The target was a cytoplasmic protein from Rothia.

Target sequence: MGTPNSREITAEDLHEVVDQIALTMPLATSDQPFGPRNTVYRISGKIFAMYTDGIGYPIVNLKTDPEESEVLQRMYPSIIPGWHMNKRHWISVGAGKGVTRQLLEELIEDAYLRIMYALPKVKRPIEFRERPVPEKH

Starting minibinder sequence: QELDEDGLTPAEQAAKRIKDALDEILDDGFQGGASPEAMLVALEDMHRSIGEPTPPQERVVRSLREEIRRLIAAQ

Backbone model:
Amino acid sequence: MGTPNSREITAEDLHEVVDQIALTMPLATSDQPFGPRNTVYRISGKIFAMYTDGIGYPIVNLKTDPEESEVLQRMYPSIIPGWHMNKRHWISVGAGKGVTRQLLEELIEDAYLRIMYALPKVKRPIEFRERPVPEKH
Amino acid sequence: QELDEDGLTPAEQAAKRIKDALDEILDDGFQGGASPEAMLVALEDMHRSIGEPTPPQERVVRSLREEIRRLIAAQ
Repeated sequence: MGTPNSREITAEDLHEVVDQIALTMPLATSDQPFGPRNTVYRISGKIFAMYTDGIGYPIVNLKTDPEESEVLQRMYPSIIPGWHMNKRHWISVGAGKGVTRQLLEELIEDAYLRIMYALPKVKRPIEFRERPVPEKH
Repeated sequence: QELDEDGLTPAEQAAKRIKDALDEILDDGFQGGASPEAMLVALEDMHRSIGEPTPPQERVVRSLREEIRRLIAAQ
């Protein structure tokens, strides 16, 4: 008997699942500037995720980096270069083989952290202002 | 006329939200090397997603469309 997190999500459920996950991120907000079928997720004004169905099926655009993007695109048929976004630093994730709630949780959290750690410390959630961040100078 | 803390009507607030989102999305696309033609397609797709935009929202889309079209013509 599988857990809900290991079950592949359906296209019909993608929006709700993304919404549930993204809004658990500290101080994350959302708005729907392009109507109810399009949701932008932000931390301190910066977009880390964008849900849309503008390519004929539901996707979520997520911030990533070029190396991670390439790996994900090789592993998952429904992950493609970011639609209408910087293709080196964004991916588009649709429902498909291997795309589970657990994968989305990992990808959405990673996208959030990439944007959040790029913020000035005063704009970060308090729990990330005083927490050591691995870094190289 | 009903105003928020910043002196904006609800219609102006909605238009500002669309403008802010479009500005960020289009700027990100251009930074990634997208052509003005590709960004026009993006703009029209997002406009279509709005469904029934209000007049202030239409003005934002129209202004951005004209700006992108000028970039295309300058090629």

All structures and outcomes described here were computed, and none was measured in an experiment.

## Trial 1: Met39 to Gln and Asp45 to Leu

The predicted affinity conferred by mutating binder Met39 to Gln and Asp45 to Leu trailed that of the starting design, which remained the baseline. Both residues lay in helix 2, where Met39 had no steady contact with the target, while Asp45 rested against target Trp83 and hydrogen-bonded to His84. The variant could not be placed reliably. Leucine cannot form that bond, which may explain the decline, although the mutations were not separated.

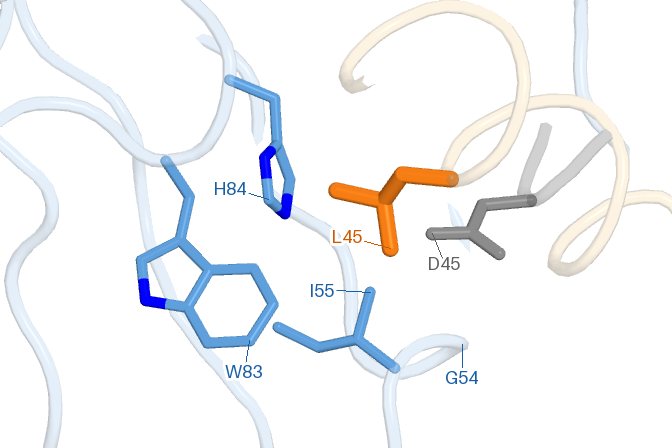
Asp45 to Leu near target Trp83 and His84, with the old side chain in gray, the new one in orange and target residues in blue. The close-ups each come from a single predicted structure, whose polar contacts are dashed; the text counts only contacts that most of the models share.

## Trial 2: Met46 to Val and Ser49 to Ile

With Met46 to Val and Ser49 to Ile in helix 2, predicted binding was worse, and neither mutation was kept. Binder Met46 had packed against target Phe34, and Ser49 had only grazed Phe34 and Gly35. No dependable complex emerged. Valine may have been too short, or the two beta-branched residues may have suited the helix poorly.

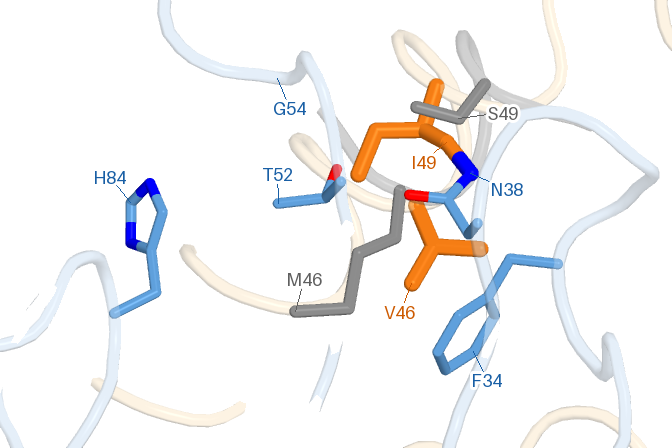
Met46 to Val and Ser49 to Ile, with target Phe34, Asn38 and His84.

## Trial 3: Pro10 to Val and Lys19 to Arg

Pro10 to Val and Lys19 to Arg yielded a binder predicted to grip the target more firmly, and it became the baseline. Neither helix 1 position made steady contact with the target before or after, so the contacts did not explain the gain. Either mutation could have acted on the binder's own fold.

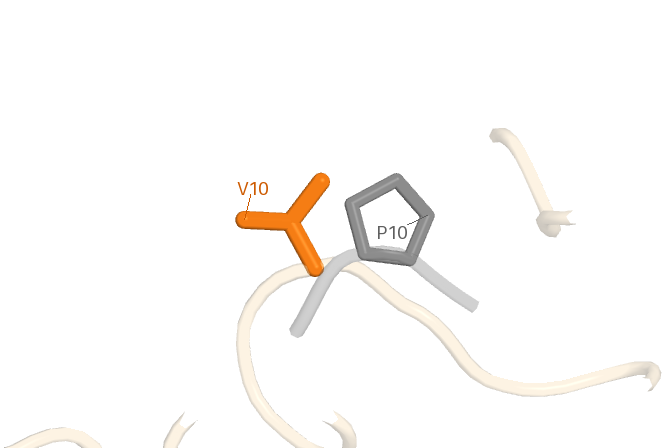
Pro10 to Val, with no target residue near enough to be drawn.

## Trial 4: Met46 to Phe

Met46 to Phe greatly worsened predicted binding and was discarded. The binder's methionine had lain against target Phe34, whereas the variant had no trustworthy bound position. A rigid ring may not fit a space to which a flexible chain can adapt, even though both are hydrophobic.

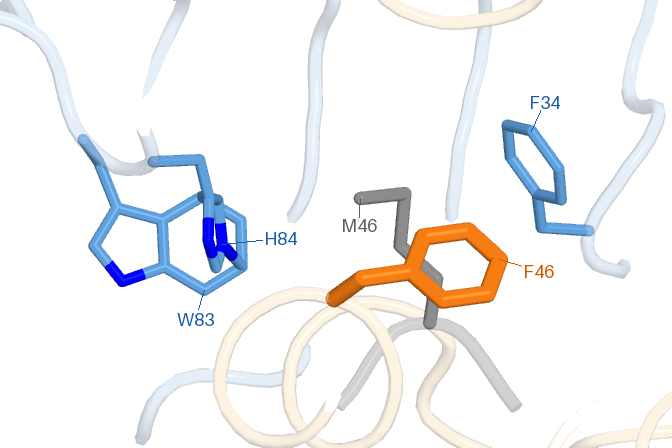
Met46 to Phe, with target Phe34, Trp83 and His84.

## Trial 5: Ile25 to Val

The computed affinity conferred by Ile25 to Val fell far below that of the baseline, so isoleucine stayed. From helix 1, binder Ile25 had packed against target Phe34 and Met85, but the variant's contacts could not be established. Valine is only one carbon smaller, suggesting that this hydrophobic patch needed the full reach of isoleucine.

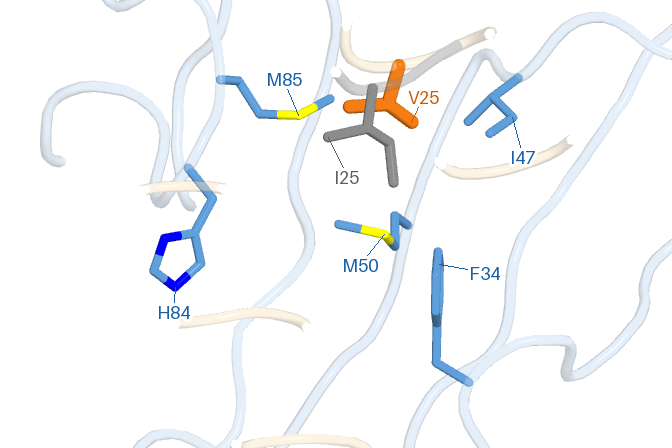
Ile25 to Val, with target Phe34, Ile47, Met50 and Met85.

## Trial 6: Glu24 to His and Gly32 to Asn

Under Glu24 to His and Gly32 to Asn, both in helix 1, modelled binding was far worse, and the baseline stood. Binder Glu24 had lain along target Lys46 and Ile47 and hydrogen-bonded to the Ile47 backbone, while Gly32 had brushed target Asn86 and Arg88. The variant's placement was uncertain. Losing a carboxylate beside a lysine may have been costly, but the added bulk at position 32 could also have been responsible.

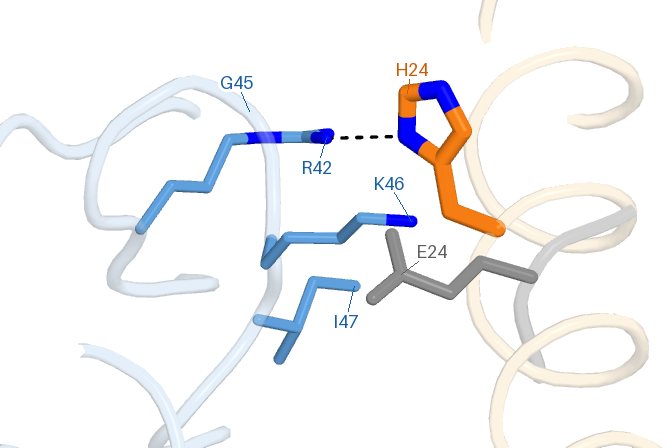
Glu24 to His, with target Arg42, Lys46 and Ile47.

## Trial 7: Val41 to Tyr

Val41 to Tyr in helix 2 yielded a binder expected to hold the target less firmly than the baseline, and it was set aside. Valine had scarcely reached target His84, whereas tyrosine packed against it. The closer contact did not explain the decline, and it showed that touching more of the target need not help.

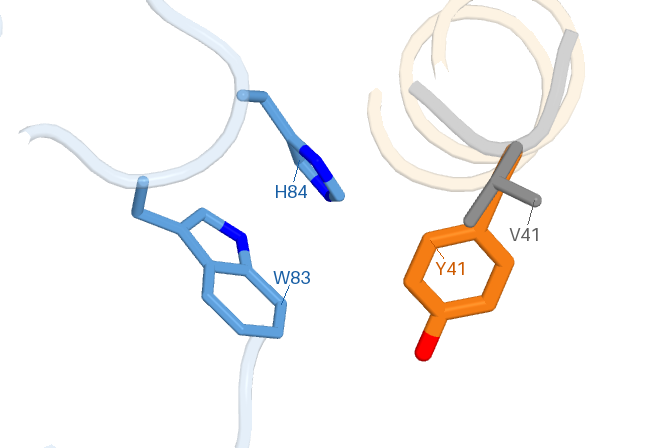
Val41 to Tyr, with target Trp83 and His84.

## Trial 8: Met46 to Tyr

Met46 to Tyr sharply weakened predicted binding and was not retained. In place of the binder methionine's packing on target Phe34, no reliable arrangement was found. The result echoed that of phenylalanine, suggesting that the site accommodated an aromatic ring poorly, with or without a hydroxyl.

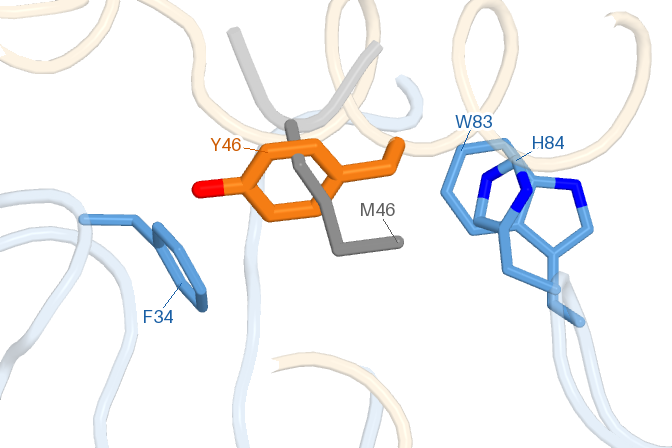
Met46 to Tyr, with target Phe34, Trp83 and His84.

## Trial 9: Ile18 to Val

The predicted affinity conferred by Ile18 to Val exceeded that of the baseline, and the mutation was carried forward. In helix 1, binder Ile18 had touched target Pro33 and Phe34, and valine kept only the Pro33 contact. The smaller side chain may have let its neighbours settle better around Phe34. The same substitution had been very costly at binder position 25, so its effect depended on the site.

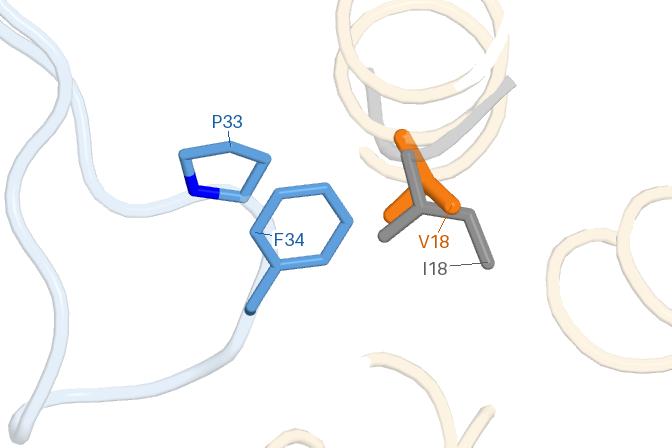
Ile18 to Val, with target Pro33 and Phe34.

## Trial 10: Met46 to Phe with Val18 present

Under Met46 to Phe, now made on the Val18 baseline, computed binding was far worse, and methionine was kept. Binder Met46 had by then been in contact with target His84 as well as Phe34. The variant again could not be positioned with confidence, so trimming residue 18 had apparently made no room for a ring.

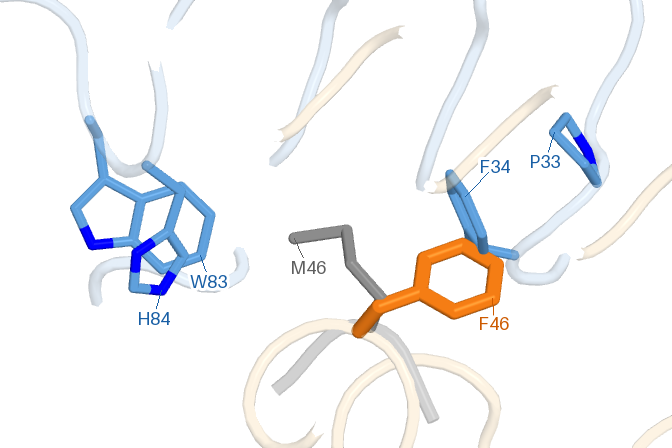
Met46 to Phe, with the variant laid onto the earlier design's pose, near target Pro33, Phe34, Trp83 and His84.

## Trial 11: Met46 to Gln

Met46 to Gln yielded a binder predicted to grip the target much less firmly, leaving the baseline unchanged. Methionine had packed against target Phe34 and His84, and the variant gave no credible complex. Glutamine resembles methionine in length and flexibility but ends in a polar amide, so the position probably required nonpolar character as well as a suitable shape.

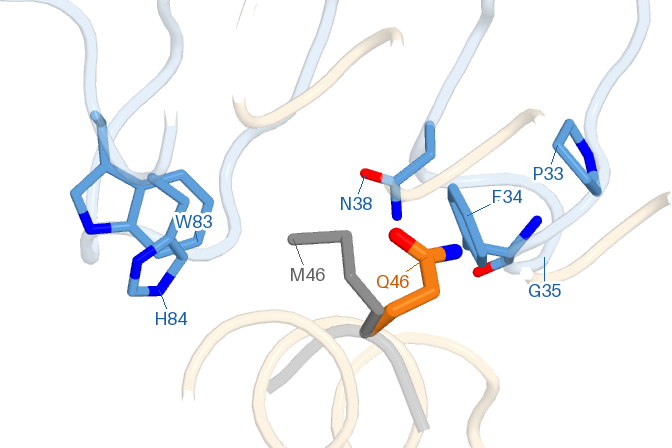
Met46 to Gln, with the variant laid onto the earlier design's pose, near target Phe34, Asn38 and His84.

## Trial 12: Leu22 to Met and Ala42 to Gln

Leu22 to Met in helix 1 and Ala42 to Gln in helix 2 together greatly worsened modelled binding, and both were dropped. Binder Met22 preserved leucine's contact with target Phe34. Gln42 stayed against target His84, as alanine had, and added a hydrogen bond to its backbone.

Elsewhere, binder Ile25 gained packing on target Ile47, and binder Asp28 formed a salt bridge with target Lys63. However, binder Val18 and Ser49 lost their packing on target Pro33 and Phe34, respectively. The binder may have shifted away from that loop, although neither mutation could be singled out.

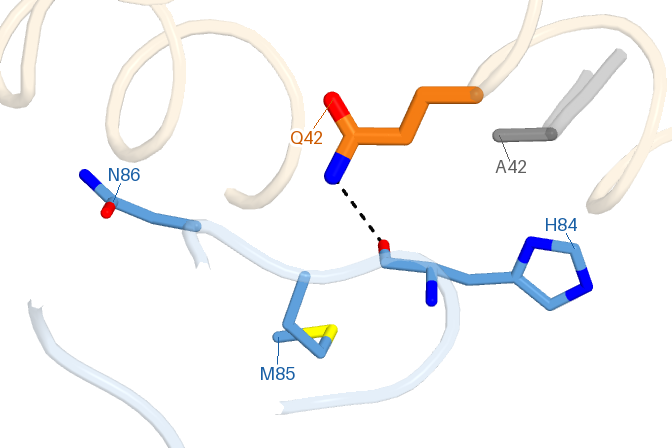
Ala42 to Gln, with target His84, Met85 and Asn86.

## Trial 13: Gly32 to Ser

The expected affinity conferred by Gly32 to Ser lagged far behind that of the baseline, and glycine was retained. Glycine had only skimmed target Asn86, whereas serine hydrogen-bonded to it and touched target His89. Binder Glu24 and Asp28 gained salt bridges to target Lys46 and Lys63, respectively, and binder Met46 reached target Met50.

In exchange, binder Val18 left target Pro33, and hydrogen bonds were lost from binder Glu24 to the target Ile47 backbone and from binder Asp45 to target His84. Those original interactions appeared to matter more than their replacements.

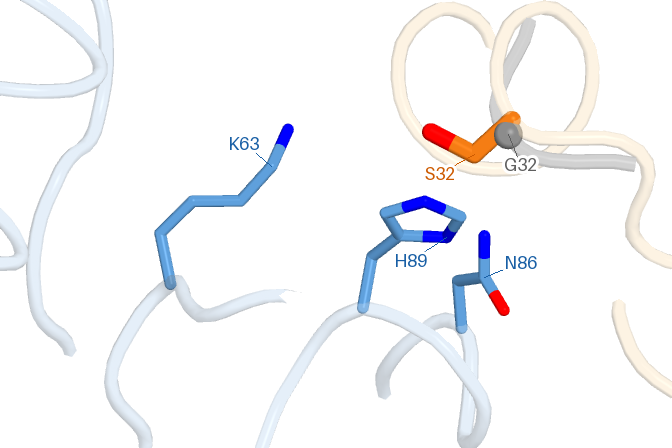
Gly32 to Ser, with the old binder laid onto the new pose, near target Lys63, Asn86 and His89.

## Trial 14: Asp28 to Asn and Gly32 to Asn

With Asp28 to Asn and Gly32 to Asn in helix 1, predicted binding was far worse, and the pair was rejected. Binder Asp28 had packed against target Asn86 and hydrogen-bonded to its backbone and to target Trp90, while Gly32 had lightly touched Asn86. The variant's binding mode was unresolved. A neutral amide may have accepted those bonds less well, but Asn32 could also account for the loss, since even serine had fared badly there.

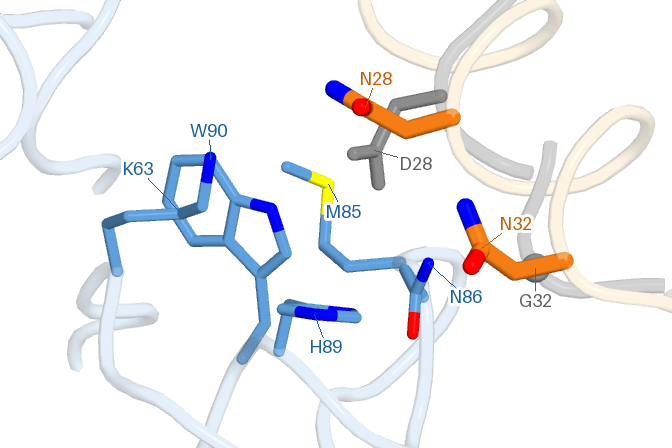
Asp28 to Asn and Gly32 to Asn, with target Lys63, Asn86, His89 and Trp90.

## Trial 15: Ala42 to Asn

Ala42 to Asn yielded a binder computed to hold the target far less firmly than the baseline, and it was not adopted. Asparagine kept alanine's packing on target His84 and added a hydrogen bond to it, so the contacts did not explain the loss. Together with the Gln42 variant, it suggested that a larger polar group cost more in crowding or desolvation than its bond returned.

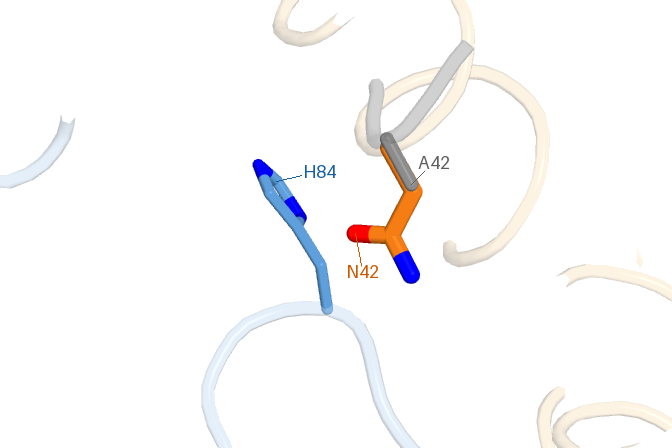
Ala42 to Asn, with target His84.

## Trial 16: Asp45 to His

Asp45 to His severely weakened predicted binding, and aspartate stayed. Both side chains packed against target Trp83 and His84, but only aspartate hydrogen-bonded to His84. This single mutation pointed to that bond, or the negative charge behind it, as important, in agreement with the earlier Leu45 variant.

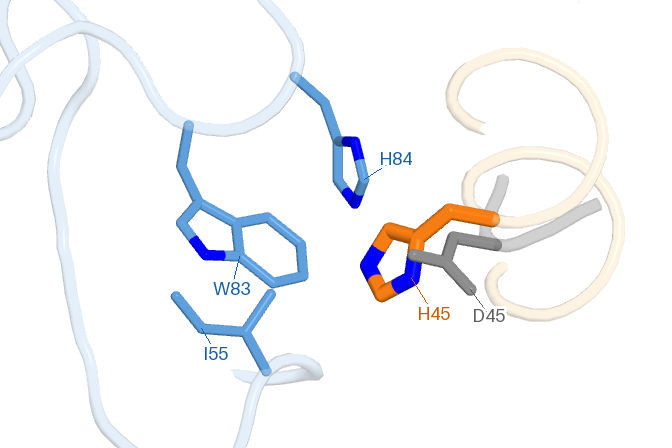
Asp45 to His, with target Ile55, Trp83 and His84.

## Trial 17: Gly29 to Met

The modelled affinity conferred by Gly29 to Met surpassed that of the baseline, and the mutation was kept. Glycine in helix 1 had made only glancing contact with target Asn86. Methionine packed against target His84 and Met85, and binder Met46 gained contact with target Met50. The flexible, nonpolar side chain probably filled unused space, and replacing glycine may also have steadied the helix.

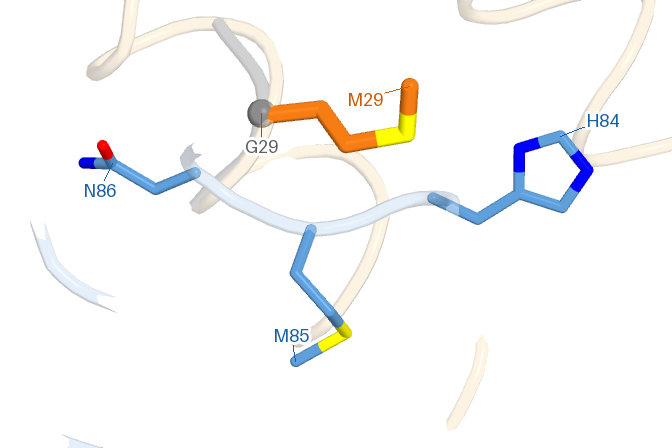
Gly29 to Met, with target His84, Met85 and Asn86.

## The final design

The best design combined Pro10 to Val, Ile18 to Val, Lys19 to Arg and Gly29 to Met. It was predicted to bind far better than the starting design, and its interface was modelled with confidence.

Final sequence: QELDEDGLTVAEQAAKRVRDALDEILDDMFQGGASPEAMLVALEDMHRSIGEPTPPQERVVRSLREEIRRLIAAQ

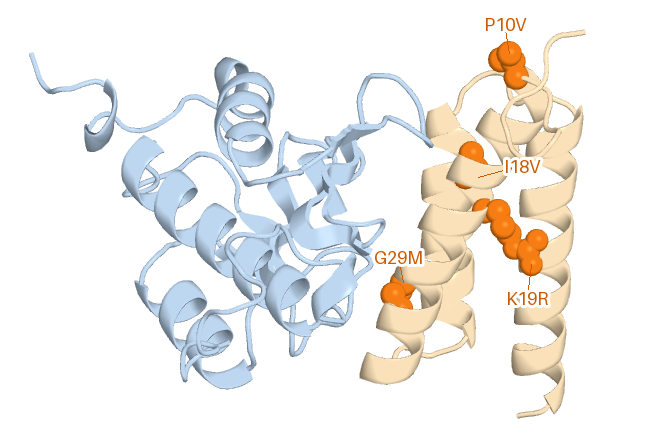
The whole final complex, with the target in pale blue, the binder in pale orange and side chains that differ from the start as orange spheres.

## What the predictions favored

The predictions favored closely fitted nonpolar side chains against the target loops bearing Pro33 and Phe34, and His84 and Met85. On the binder, this meant valine at position 18, isoleucine at 25, and methionine at 29 and 46. Binder Ala21, Leu22, Ser49 and Ile50 completed the packing around target Phe34, with Ser49 and Ile50 also hydrogen-bonding to its backbone, although none of these was mutated alone.

The favored polar contacts came from acidic binder residues: Glu24 bonded to the target Ile47 backbone, Asp28 to the target Asn86 backbone and Trp90, and Asp45 to target His84. The evidence was clearest for Asp45, the only one changed in isolation.

The predictions disfavored aromatic or polar replacements for binder Met46, a shorter side chain at 25 and tyrosine at 41. They also favored keeping binder Gly32 and Ala42 small, since larger polar residues there fared much worse even when they formed new hydrogen bonds.